# An antibody against a YdhG-like protein

The binder covers a helix, a neighboring strand and nearby loops on a YdhG-like domain-containing protein from Flavobacteriaceae. This surface mixes hydrophobic side chains with arginines, lysines and aspartates. Every verdict on binding here comes from assessing a predicted structure, with nothing measured.

Target sequence: MEHETITNPLYIDVALRRMIKKHLPHLQIRKDDSSGFEAAGTIPTQQGKQKVDGFYFASTVPKPNDCRLYFFPIYTDPSLFENLDPVLRKCLKGKSCFHIKKMDDSLKSSIEAMIDKGISLYKEKGLLTS

Starting antibody Fv: VH: QVQLQESGPGLVAPSQSLSITCTVSGFSLRNFNVNWVRQPPGKGLEWLGMISTRSSTTYNSALKSRLSISKDNSKSQVFLKMNSLHTDDTARYYCARENLGGLDYWGQGTTVTVSS VL: DIVLTQSPASLSASVGETVTITCRASGNILVRLAWYQQKQGKSPQLLVYYAKLLQDGVPSRFSGSGSGTQYSLKINSLQPDDFGSYYCQHISNPRTFGGGTKLEIK

Numbering runs sequentially along each chain, without an antibody numbering scheme. Binder residues are marked heavy or light. Each candidate is built on and compared with the working design, the best so far.

## The helix and an adjoining loop

What does heavy L100P + light Y50H do? It ranks far worse. Heavy Leu100 normally packs against target Arg18, while light Tyr50 lies on target Tyr11 and Val14 and hydrogen-bonds to Tyr11 through its backbone. The candidate yields no reliable pose, so its contacts cannot be read.

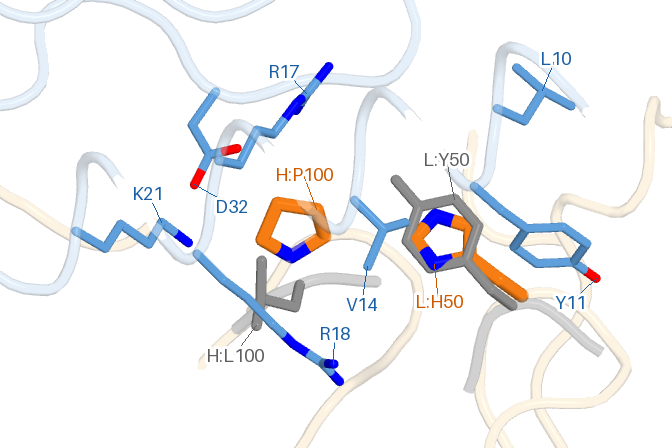
Heavy L100P + light Y50H near target Tyr11, Val14 and Arg18, with old side chains gray, new ones orange and target residues blue. Each close-up shows one of several predicted models, with close polar atoms joined by dashes; the discussion ignores those that don't recur across predictions.

How does light R32L fare? Predicted binding is improved, and this becomes the working design. Arginine touches target Ser34 and hydrogen-bonds to its backbone; leucine keeps only the packing. The bond seems dispensable, and removing a positive charge near target Arg17 may help.

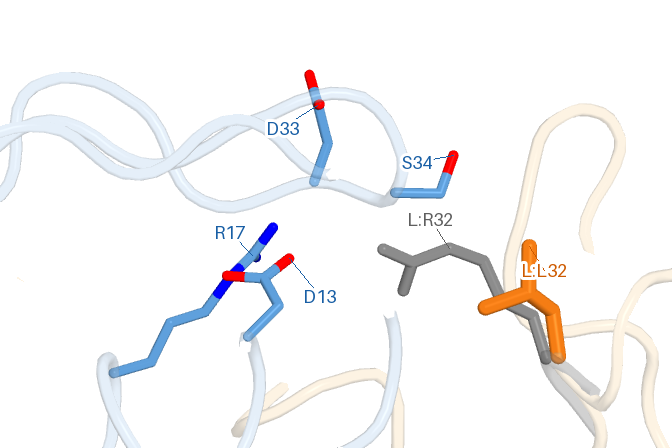
Light R32L near target Arg17, Asp33 and Ser34.

## The strand and the light-chain loops

What comes of heavy R54L + light L32Y? The pair ranks better and is carried forward. Heavy Arg54 hydrogen-bonds to target Gln28 and forms a salt bridge with Asp53, but sits against the like-charged Arg30. Leucine gives up the polar links and keeps the packing on Arg30, plausibly relieving repulsion. Light Tyr32 still rests on target Ser34, and light Leu30 gains contact with target Leu10. Either swap could be responsible.

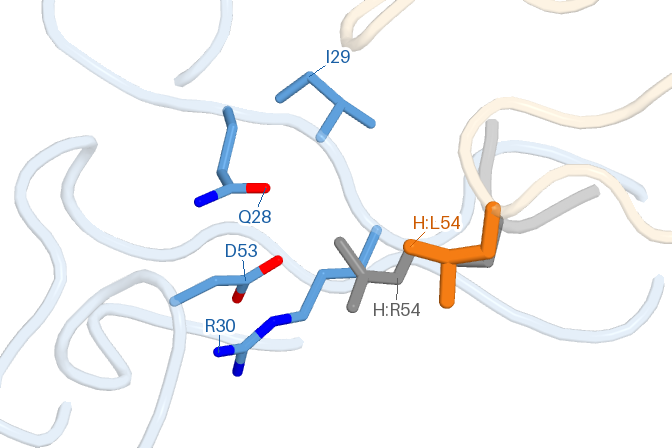
Heavy R54L near target Gln28, Arg30 and Asp53.

And light L30F + Y32P? The calculation strongly disfavors it. Light Phe30 only grazes target Leu10, where leucine packs, and proline loses tyrosine's hold on target Ser34. Light Leu53 also leaves target Val14. Proline restricts the backbone and may reshape this loop.

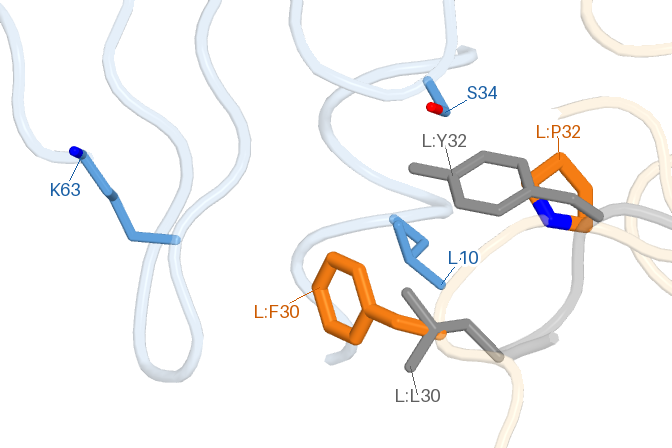
Light L30F + Y32P near target Leu10 and Ser34.

What happens with heavy N31F + light Y32R? Predicted binding is greatly reduced. Heavy Asn31 fits against target Leu24 and Ile29, bonding to the Ile29 backbone, and light Tyr32 meets target Ser34. No dependable pose emerges after the swaps; crowding by phenylalanine and the restored positive charge are both possible causes.

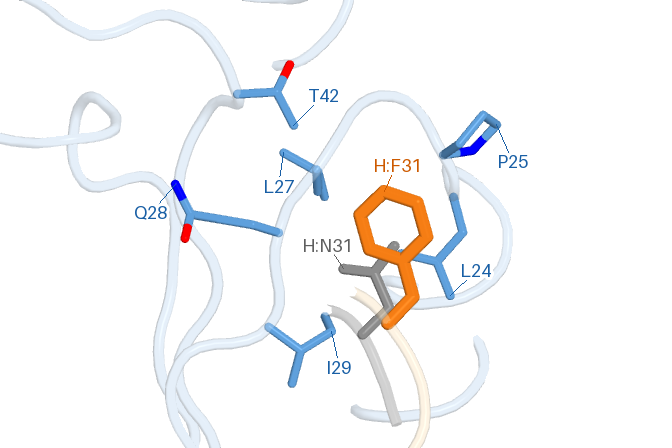
Heavy N31F near target Leu24, Gln28 and Ile29.

Where does heavy N99Y + light Y50V land? It ranks far worse. Heavy Tyr99 packs on target Lys21 in place of asparagine's hydrogen bond, and heavy Leu100 loses touch with that lysine. Light Val50 keeps tyrosine's contacts with target Tyr11 and Val14, though with less surface. The lost bond or the smaller side chain could matter.

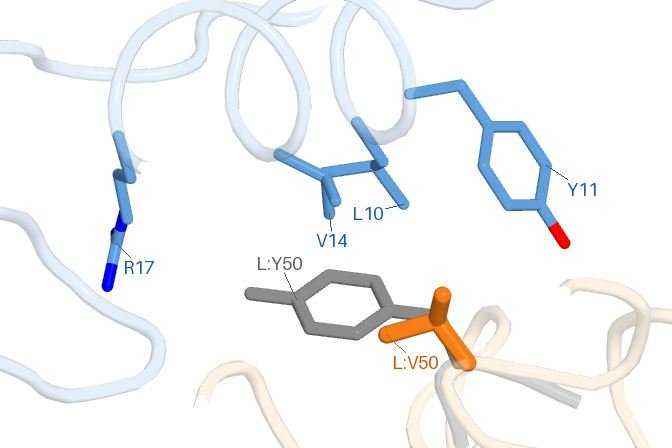
Light Y50V near target Tyr11 and Val14.

## The heavy-chain loops beside the strand

What about heavy F32Y + light S92I? Predicted binding is essentially unchanged, so the working design stays. Either ring at heavy 32 packs on target Leu24. Light Ile92 merely brushes target Ser34, suggesting that serine's hydrogen bond there is not essential.

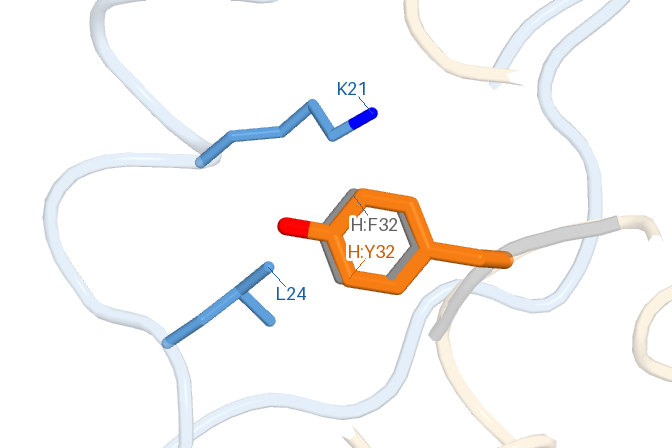
Heavy F32Y near target Lys21 and Leu24.

How does heavy L54F + light Y32L compare? It is heavily disfavored by the calculation. Heavy Phe54 still packs on target Arg30, but heavy Thr53 loses its bond to that residue's backbone. Light 32 shifts from target Ser34 to Leu10, and light Leu30 loses Leu10. The larger ring may displace its neighbor, although both regions change.

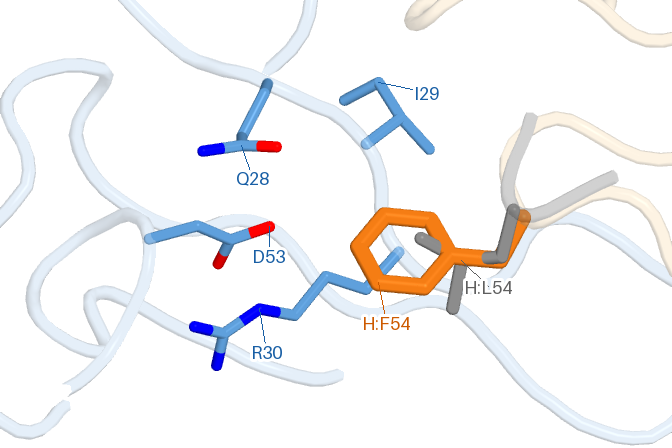
Heavy L54F near target Ile29, Arg30 and Asp53.

What follows from heavy S55G? It ranks about the same and is not kept. Neither serine nor glycine contacts the target consistently. Heavy Arg30 picks up a hydrogen bond to target Gln28, without evident benefit.

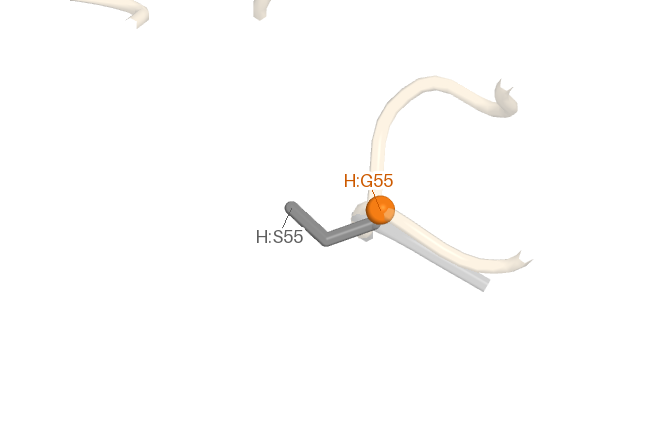
Heavy S55G, with no target residue close enough to draw.

What is the effect of heavy N31S + light Y49N? The calculation favors it, making it the working design. Heavy Ser31 keeps the packing on target Leu24 and Ile29 but drops the bond to the Ile29 backbone. Light 49, a framework position, gives up its hydrogen bond to target Arg18.

Elsewhere, light Tyr32 gains target Leu10, while heavy Leu100 leaves target Lys21 and light Leu53 leaves target Val14. These contacts do not readily explain the gain; smaller side chains may let the antibody settle differently.

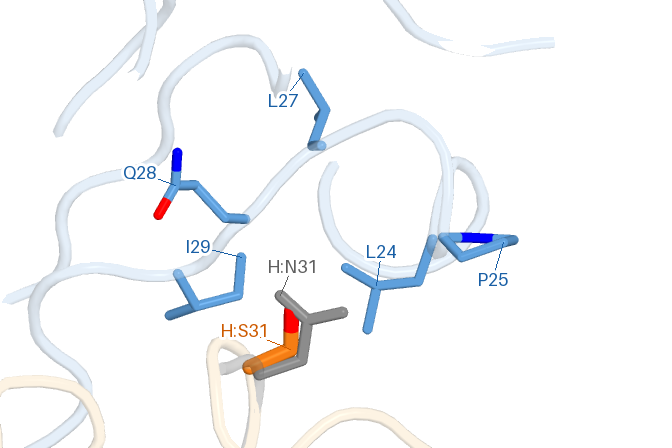
Heavy N31S near target Leu24 and Ile29.

## The helix's charged face and the strand edge

How does heavy L100S + light K52R rank? About level with the working design, which stays. Heavy 100 trades packing on target Arg17 and Arg18 for hydrogen bonds to target Lys21 and Asp32, so polar contacts may substitute for hydrophobic ones here. Light Arg52 lies on target Tyr11 as lysine does. Heavy Ser31 also bonds to the target Ile29 backbone, and light Leu53 regains target Val14.

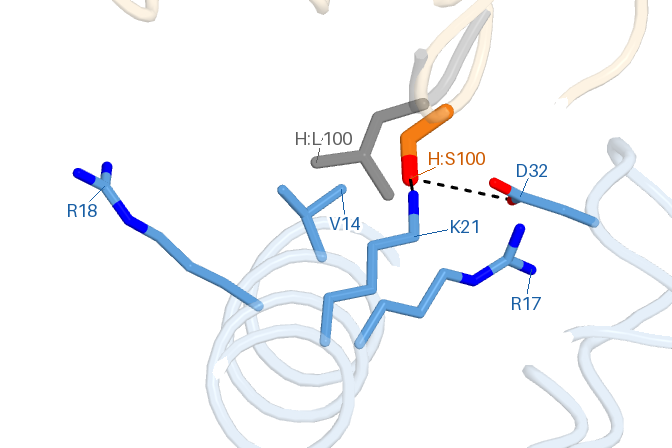
Heavy L100S near target Arg17, Arg18, Lys21 and Asp32.

What does heavy L100P + light K52F bring? Predicted binding is sharply reduced. The swaps replace leucine against target Arg17 and Arg18 and lysine against target Tyr11, and no trustworthy pose results. Both candidates with heavy Pro100 behave this way, which casts suspicion on proline, though it is never tried alone.

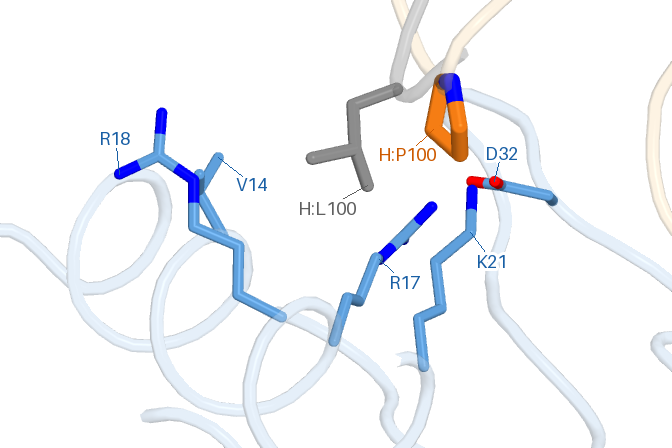
Heavy L100P, laid onto the earlier design's pose, near target Arg17, Arg18 and Lys21.

And heavy R30K? Predicted binding is about unchanged, and the swap is set aside. Lysine loses arginine's salt bridge to target Asp53 but preserves the backbone-to-backbone hydrogen bond with target Ile29. That salt bridge apparently contributes little.

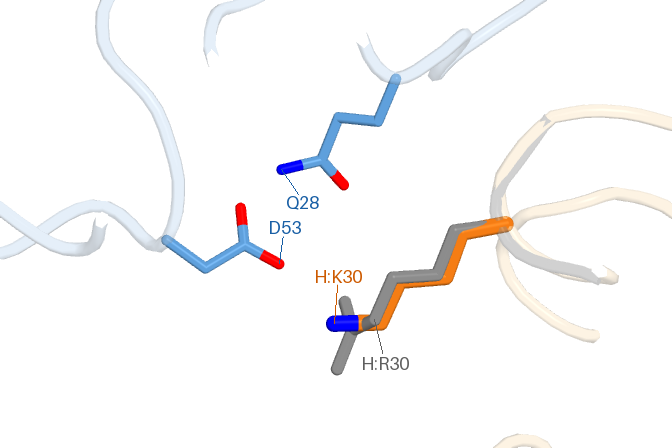
Heavy R30K near target Gln28 and Asp53.

## Around target Leu10, Tyr11 and Leu24

How does heavy L100A + light Y32T turn out? It ranks far worse. Alanine gives up the packing on target Arg17 and Arg18 and only skims Lys21 and Asp32, lacking serine's hydroxyl. Light Thr32 loses target Leu10 and Ser34, and light Leu30 also slips off Leu10. Light Leu53 regains target Val14, but the shorter side chains probably leave gaps.

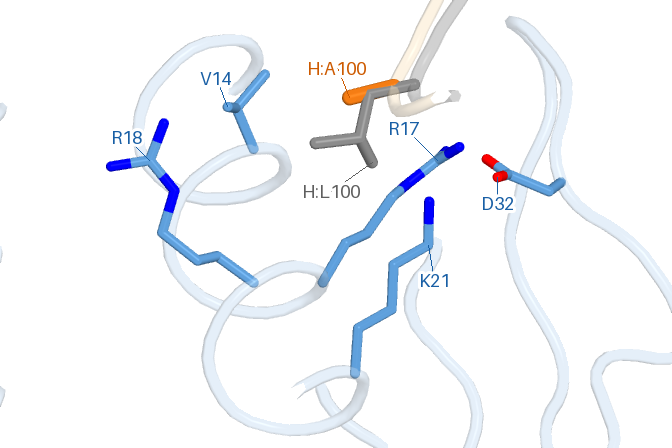
Heavy L100A near target Arg17, Arg18, Lys21 and Asp32.

What of light Y32I + K52R? Predicted binding is reduced. Light Ile32 keeps target Leu10 but loses Ser34, and light Leu30 and Val31 both release Leu10. Light Arg52 adds a hydrogen bond to target Tyr11, and heavy Leu100 regains target Lys21. Since K52R also appears in a neutral candidate, isoleucine is the likelier cause.

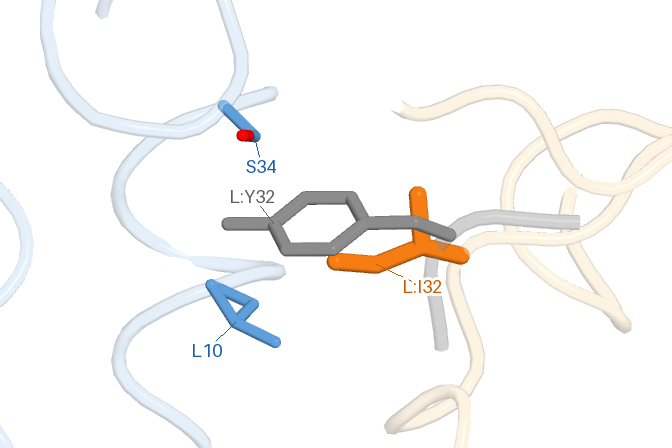
Light Y32I near target Leu10 and Ser34.

What results from heavy F32W + light A51F? The calculation disfavors it by a wide margin. Tryptophan keeps target Leu24 and adds Lys21, and heavy Ser31 bonds to the target Ile29 backbone. Light Phe51, like alanine, hardly reaches target Tyr11, while light Leu30 loses target Leu10. The added bulk may disturb the fit.

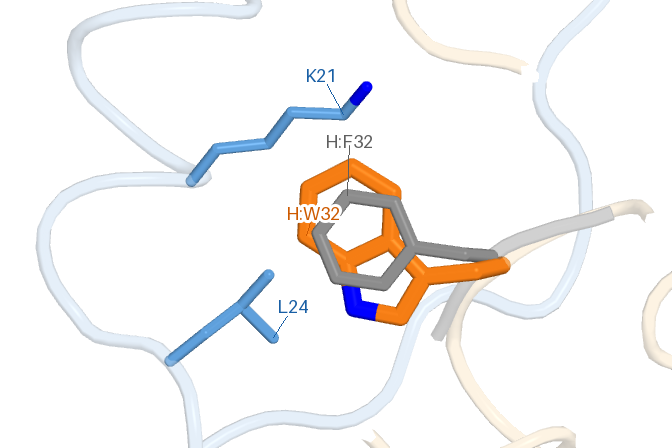
Heavy F32W near target Lys21 and Leu24.

How does heavy L54Y + light K52Y do? It ranks far worse. Heavy Tyr54 keeps the packing on target Arg30 and adds a hydrogen bond to Asp53, and light Tyr52 stays on target Tyr11. However, light Leu30 and Val31 lose target Leu10, and Val31 loses Tyr11 too. This thinner hydrophobic contact may outweigh the new bond.

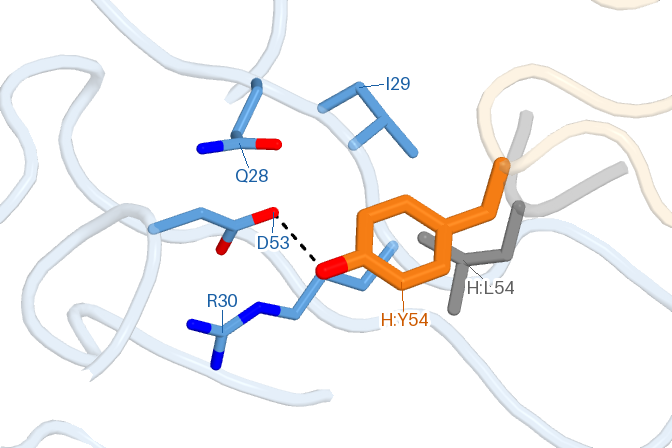
Heavy L54Y near target Arg30 and Asp53.

## The whole interface

The best design carries heavy N31S + R54L and light R32Y + Y49N. It ranks far better than the start, with a confidently predicted interface.

Final antibody Fv: VH: QVQLQESGPGLVAPSQSLSITCTVSGFSLRSFNVNWVRQPPGKGLEWLGMISTLSSTTYNSALKSRLSISKDNSKSQVFLKMNSLHTDDTARYYCARENLGGLDYWGQGTTVTVSS VL: DIVLTQSPASLSASVGETVTITCRASGNILVYLAWYQQKQGKSPQLLVNYAKLLQDGVPSRFSGSGSGTQYSLKINSLQPDDFGSYYCQHISNPRTFGGGTKLEIK

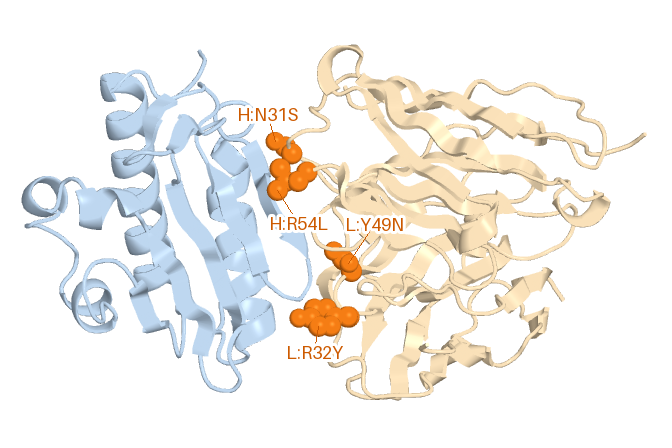
The final complex, with the target pale blue, the binder pale orange and side chains that differ from the start as orange spheres.

On the helix, the predictions favor hydrophobic coverage of target Leu10, Tyr11 and Val14. Light Leu30, Val31 and Tyr50 supply it, helped by light Lys52 and Leu53, while light Tyr32 spans target Leu10 and Ser34. Every candidate in which light Leu30 loses Leu10 ranks worse. Farther along, heavy Asn99 bonds to target Lys21, and heavy 100 appears to need either leucine's packing or serine's hydrogen bonds.

Along the strand, the predictions favor backbone hydrogen bonds from heavy Arg30 and Thr53, a small residue at heavy 31, and leucine at heavy 54 against target Arg30. Phenylalanine or tyrosine at heavy 32 covers target Leu24.

Most swaps come in pairs, so the cautions are tentative. The predictions argue against proline at heavy 100 or light 32, arginine or short side chains at light 32, and added aromatic bulk at heavy 31, 54 and 99 or light 30, 51 and 52. Tryptophan at heavy 32 is also suspect. Overall, they favor a close fit over extra hydrogen bonds or salt bridges.